Student: Which surface of this aspartyl protease, from a Dehalococcoidia bacterium, does the nanobody cover?

The target sequence is: MGTFSVQIEIGDANRERWVSMDALVDTGATMTSAPASLFQELGIEPVSKQLFEFAQGEVRLMDIGYTWVRFEEQEILTQVLFNEEGSPPLLGAIALENAFMGVDPVAKRLIPVRGLMM

The starting nanobody is: EVQLVESGGGLVQPGGSLRLSCAASGRTFSTYNVAWFRQAPGQEREFVAGIMAIGGYILYADSVRGRFTNSRDNSKNTLYLQMNSLRAEDTAVYYCAAQVNGGGGGPLREENMDYWGQGTLVTVSS

Predicted complex (target, then binder):
């Protein structure tokens, strides 16, 4: 199964301004991410840092913030990673779980899932 | 230096559509962040939609989400705002604005825009 993209929106803290983009759905990525300039435009400031490992094994300390993300009729407040300019936006695992959404890799779409308390 | 000229405003019924154009004169339109603002009588000017030069990301005010489409044609140095499903509350003078992206001009807000057009009036009669 190949990867696929979905339309998402990233909003400012007051949900008054939204940026629309195609984001690659990547359940292997912990956090939803976009280039730092996008978050700066929305006035979203980083609040913490975390170490992230990239595909080539490089480890970097990355800025993390929080803001609103909308996709598939869901609107959630979630952690976001401030990524390098030119990087493709990613829709990560935390956002999918927050929205109670999973991935159908055959149909290449997001699907509703139930939360588990087991 | 950039000069901006808006066109396409007019009178339209609620539910109707209009397309605004903003023609830019200048060497490197594609390197500027660009936006539409509007001002209704007695109100402060407010952000409507914008396009970032870097990445081409498109921003919308939530009040116009799903009804307005913002686009740019760099080959023609033109910014467009397609306005559908117009409402009486959309009545305003619409302004095109541009911001030099280099040098950290800040978010696409009124106080951070470097160049302004003279505006085009949109009236949605109820």
């Amino acid at each position: 199964m190949g990867t696929f993209s979905v339309q998402i929106e990233i909003g400012d803290a007051n949900r008054e301004r939204w940026v629309s983009m195609d984001a690659l759905v990547d359940t292997g990525a912990t956090m939803t991410s976009a280039p730092a300039s996008l978050f700066q435009e929305l006035g979203i400031e980083p609040v913490s840092k975390q170490l992230f490992e990239f595909a080539q094994g490089e480890v970097r300390l990355m800025d993390i913030g929080y803001t609103w993300v909308r996709f598939e009729e869901q609107e959630i407040l979630t952690q976001v990673l401030f990524n390098e300019e030119g990087s493709p936006p990613l829709l990560g695992a935390i956002a999918l779980e927050n929205a109670f959404m999973g991935v159908d890799p055959v149909a290449k779409r997001l699907i509703p899932v139930r939360g588990l308390m087991m | 230096e950039v000069q901006l000229v808006e066109s396409g405003g007019g009178l339209v019924q609620p539910g109707g559509s209009l397309r605004l154009s903003c023609a830019a004169s200048g060497r490197t339109f594609s390197t500027y962040n660009v936006a539409w603002f509007r001002q209704a009588p007695g109100q402060e000017r407010e952000f409507v939609a914008g396009i970032m030069a870097i990445g081409g990301y498109i921003l919308y005010a939530d009040s116009v989400r799903g009804r307005f489409t913002n686009s740019r044609d760099n080959s023609k140095n033109t910014l467009y705002l397609q306005m559908n499903s117009l409402r009486a509350e959309d009545t305003a003078v619409y302004y095109c604005a541009a911001q030099v992206n280099g040098g950290g001009g800040g978010p696409l807000r009124e106080e951070n825009m470097d160049y302004w057009g003279q505006g085009t009036l949109v009236t949605v009669s109820s």

Tutor: It covers an exposed strand around target W18, V19 and S20, and a nearby helix carrying S37, L38 and E41. Numbering runs sequentially along each chain, including the nanobody. Every structure here, and every gain, loss or lack of change, is a computed estimate rather than a measurement.

Student: Binder L59, in CDR2, rests against target V19 and E41. Would you expect L59A to help engagement?

Tutor: No, it should hinder engagement severely, and no reliable bound structure emerges. Leucine reaches both strand and helix, so alanine probably leaves a gap between them.

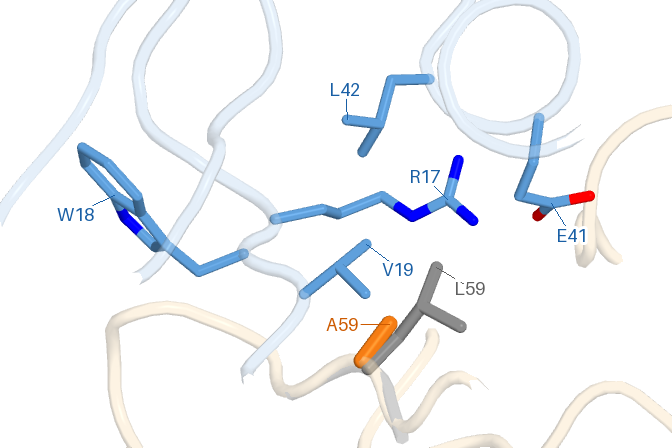
L59A overlaid on the earlier pose near target V19 and E41, with the old side chain gray, the new one orange and target residues blue. Only one of the repeated predictions is pictured each time, with dashes for its possible hydrogen bonds; the discussion ignores those that don't recur across predictions.

Student: Next door, binder I58 forms a backbone-to-backbone hydrogen bond with target S20. Should I58P be avoided?

Tutor: Yes, predicted binding drops sharply, leaving the placement uncertain. Isoleucine suits an extended strand, whereas proline constrains the backbone and lacks an amide hydrogen, which may disrupt the pairing.

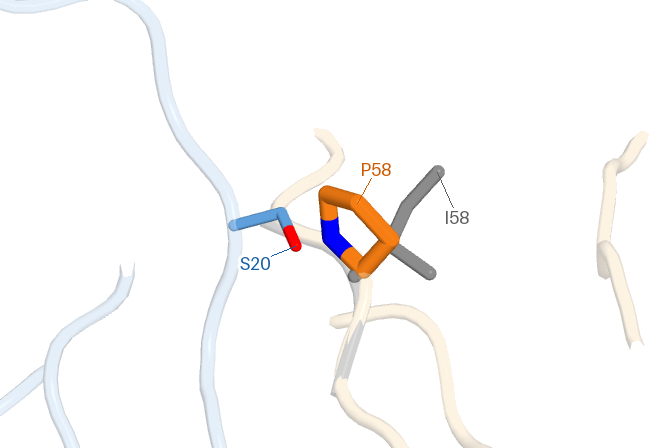
I58P overlaid on the earlier pose beside target S20.

Student: In CDR3, binder L108 lies against target E41 and makes a backbone hydrogen bond to it. Does L108Q gain or lose affinity?

Tutor: It loses much of its predicted affinity and has no dependable pose. A polar amide may be a poor substitute for leucine against the carbon stretch of the glutamate side chain.

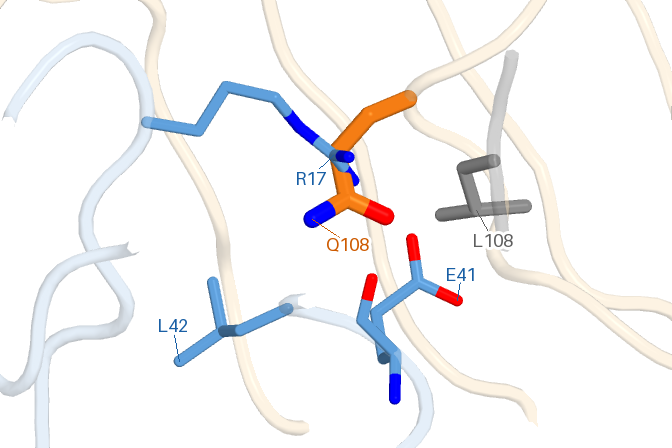
L108Q overlaid on the earlier pose near target R17, E41 and L42.

Student: Binder Y57, in CDR2, nestles against target V19, M21, P35, L38 and P89. Would Y57S help?

Tutor: No, it should hurt badly, and the complex becomes uncertain. Serine has a hydroxyl but presumably cannot match tyrosine's reach across this nonpolar patch.

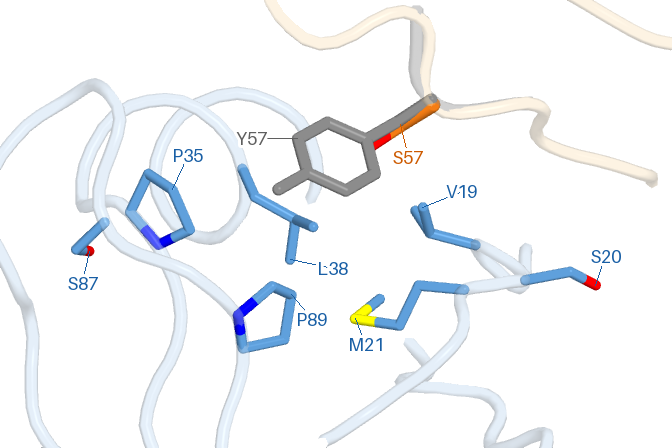
Y57S overlaid on the earlier pose among target V19, M21, P35, L38 and P89.

Student: Should we avoid Y57F, which keeps the ring that meets that patch?

Tutor: Yes, modelled binding falls steeply, with no trustworthy pose. The ring alone seems insufficient, so the whole tyrosine may matter. Its hydroxyl has no identified hydrogen-bond partner, however, so the contacts don't explain this loss.

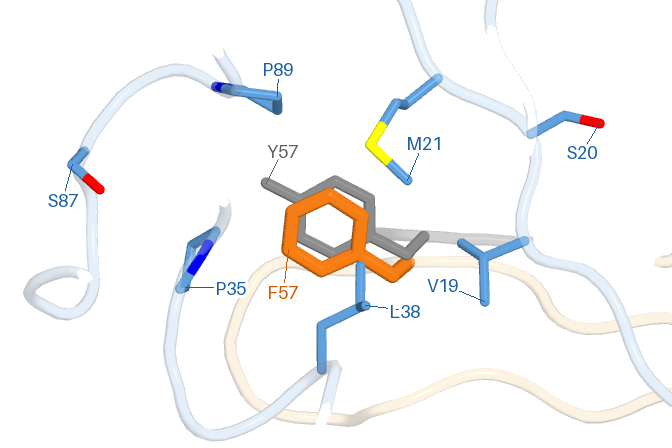
Y57F among target V19, M21, P35, L38 and P89.

Student: Binder M52, also in CDR2, leans on target helix residues S37, L38 and E41. Does M52H gain or lose affinity?

Tutor: It is predicted to lose a great deal, and its position on the target is unresolved. Flexible, nonpolar methionine can probably mould itself to the helix better than a rigid, polar ring.

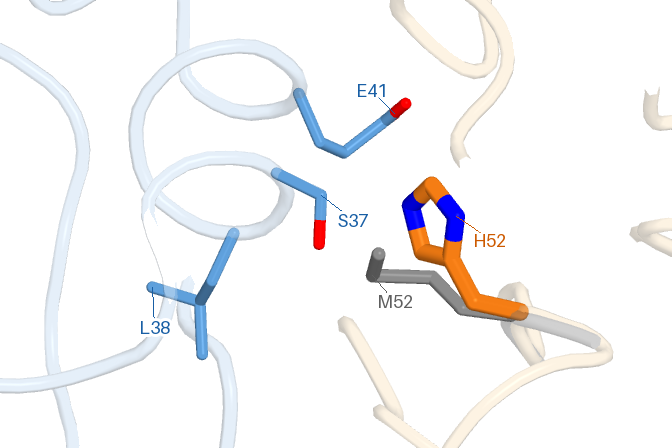
M52H overlaid on the earlier pose beside target S37, L38 and E41.

Student: Back at binder L108, against target E41, would you expect L108M to help?

Tutor: No, it should strongly hinder engagement, and no convincing complex forms. Methionine is nonpolar but longer and unbranched, suggesting that shape matters here as well as polarity.

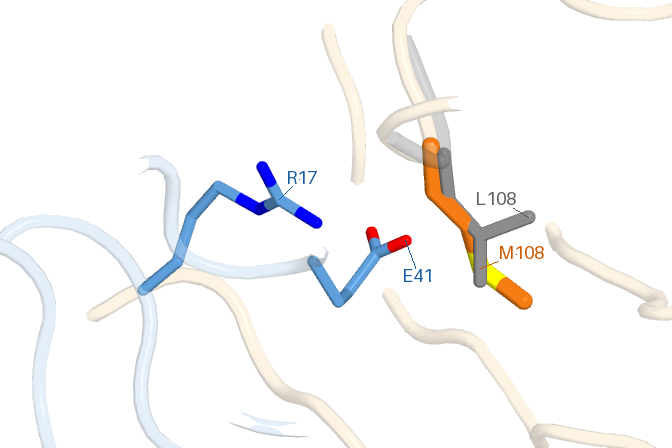
L108M overlaid on the earlier pose near target R17 and E41.

Student: Should L108N be avoided? It puts something close to leucine's size beside target E41.

Tutor: Yes, computed binding drops heavily, without a reliable pose. Similar size apparently isn't enough when the side chain ends in a polar amide.

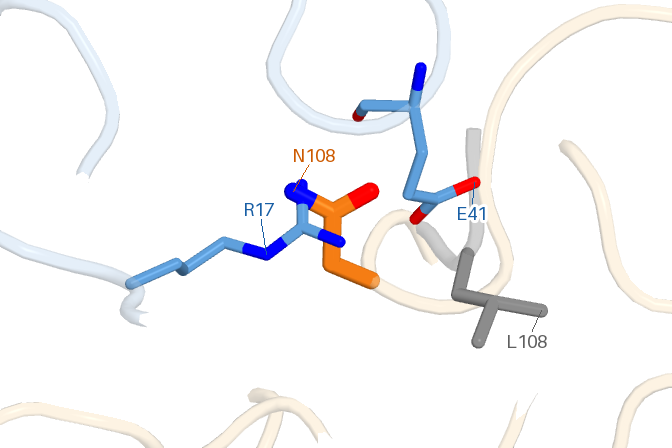
L108N overlaid on the earlier pose near target R17 and E41.

Student: Binder I58 meets target S20 through its backbone. Does I58K gain or lose affinity?

Tutor: Predicted affinity falls sharply, and the pose is doubtful. Lysine can still make backbone hydrogen bonds, so the contacts offer no explanation. Perhaps isoleucine supports the local strand shape better than either lysine or proline.

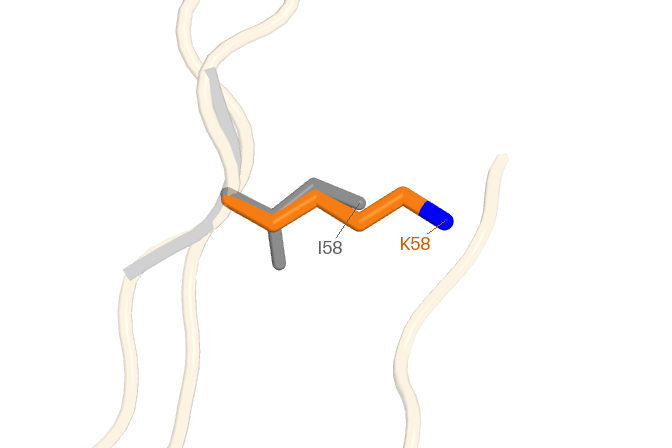
I58K overlaid on the earlier pose, with no target residue close enough to be drawn.

Student: Binder P107, in CDR3, sits against target E41. Would P107H help engagement?

Tutor: No, it should be much worse, with no secure placement. Histidine adds bulk and removes proline's backbone constraint, either of which could unsettle the loop beside the helix.

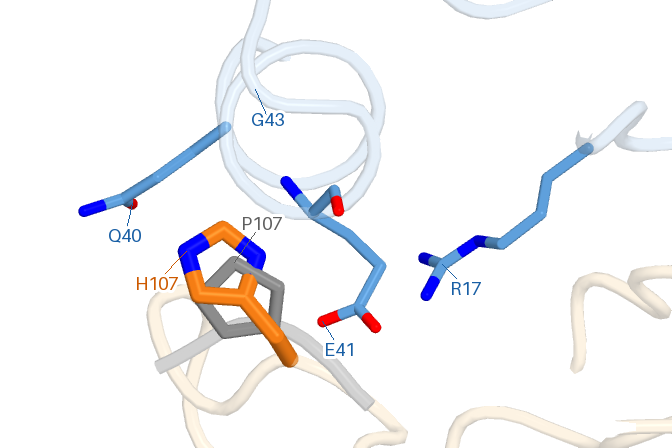
P107H near target R17, Q40, E41 and G43.

Student: Should L108Y be avoided as a replacement for the leucine on target E41?

Tutor: Yes, expected binding drops steeply, and the bound arrangement is unclear. A large, flat ring may not fit where leucine does.

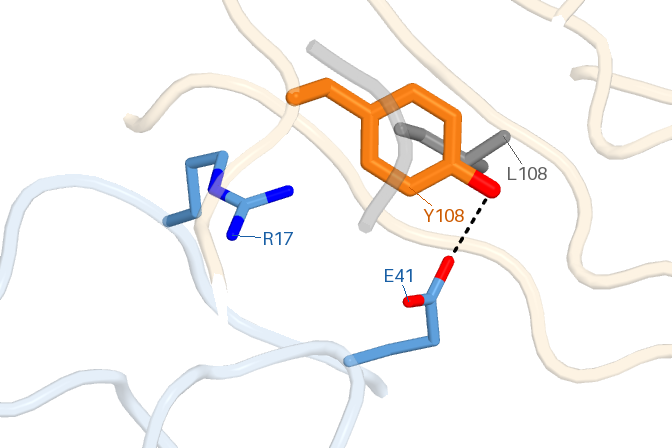
L108Y near target R17 and E41.

Student: Binder I54, in CDR2, only grazes target E85. Does I54S gain or lose affinity?

Tutor: It gains predicted affinity and becomes the best design so far, so we carry S54 forward. Serine brushes target S37 as well as E85. A small polar residue may suit this polar rim better than a greasy one, though such light contacts don't establish the cause.

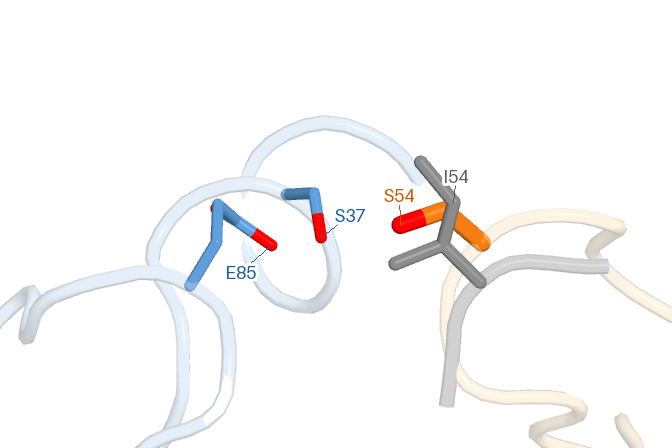
I54S near target S37 and E85.

Student: With S54 in place, binder L108 still meets target E41. Would you expect L108H to help?

Tutor: No, it should fall far below the best design so far, with no credible pose. Histidine combines polarity with a flat ring, both features of earlier unfavorable replacements here.

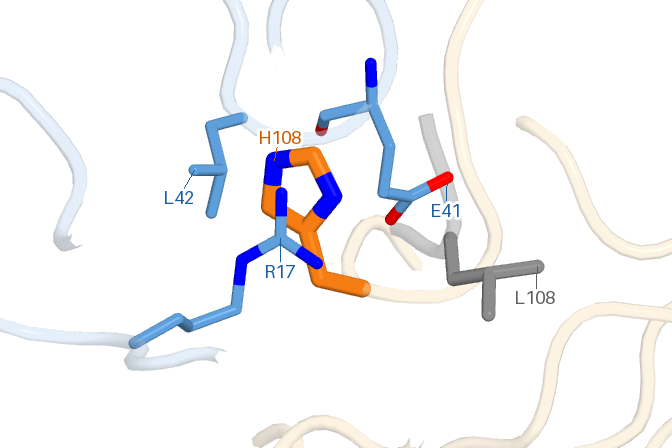
L108H overlaid on the earlier pose near target R17, E41 and L42.

Student: Should we avoid L59Y, which enlarges the binder residue touching target V19 and E41?

Tutor: Yes, predicted binding drops greatly, and the complex is poorly defined. Since alanine also fares badly, this space seems to need a leucine-sized group, which tyrosine probably overfills.

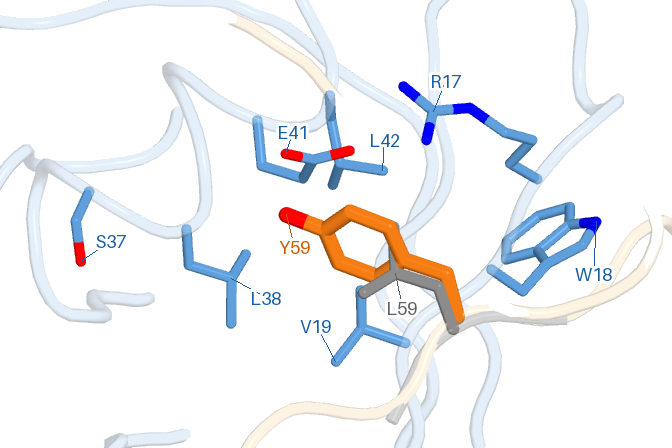
L59Y overlaid on the earlier pose near target V19, L38 and E41.

Student: At binder L108, with its packing and backbone hydrogen bond to target E41, does L108I gain or lose affinity?

Tutor: It gains affinity in the prediction, and this step is kept alongside S54. I108 preserves both interactions with E41 and adds a backbone hydrogen bond to target R17. Isoleucine stays compact and nonpolar but branches nearer the backbone, which may position the loop to reach both residues.

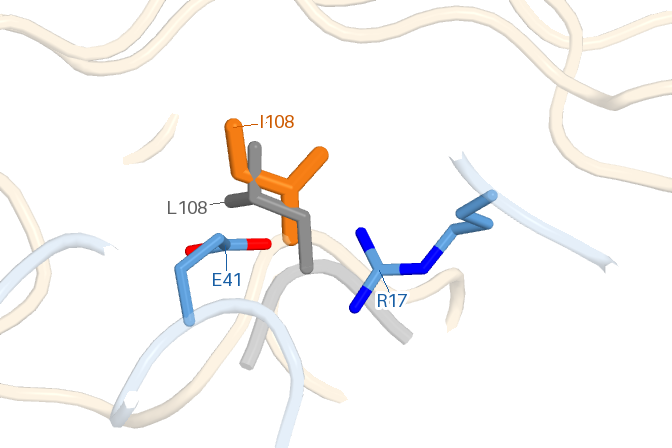
L108I near target R17 and E41.

Student: Which design is best overall?

Tutor: The one carrying I54S and L108I. It is predicted to bind far better than the start, although its modelled interface is only moderately certain.

Its sequence is: EVQLVESGGGLVQPGGSLRLSCAASGRTFSTYNVAWFRQAPGQEREFVAGIMASGGYILYADSVRGRFTNSRDNSKNTLYLQMNSLRAEDTAVYYCAAQVNGGGGGPIREENMDYWGQGTLVTVSS

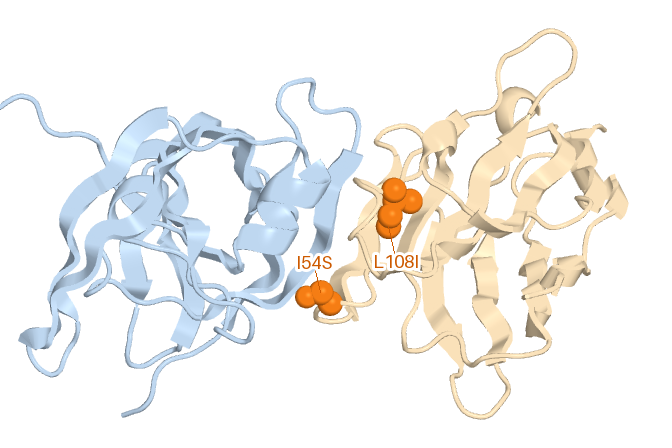
The final complex, with the target pale blue, the binder pale orange and the side chains changed by I54S and L108I as orange spheres.

Student: So what does this target want from a binder?

Tutor: The predictions favor backbone pairing along its exposed strand, with binder I58, Y60 and D62 meeting target S20, W18 and E16. Binder F47 against target R17, and a salt bridge from binder R65 to target E9, also contribute contacts, though no mutation tests them.

Around that pairing, they favor closely fitted side chains on the binder: tyrosine at 57 for the nonpolar patch, leucine at 59 between strand and helix, and methionine at 52 along the helix. Beside target E41, they favor proline at 107 and a compact, branched, nonpolar residue at 108, preferably isoleucine. At the rim, serine is preferred to isoleucine at 54.

They argue against shrinking or enlarging L59, replacing I58 with proline or lysine, putting histidine at 52 or 107, and placing amides, rings or methionine at 108. Even the conservative-looking Y57F is one to avoid.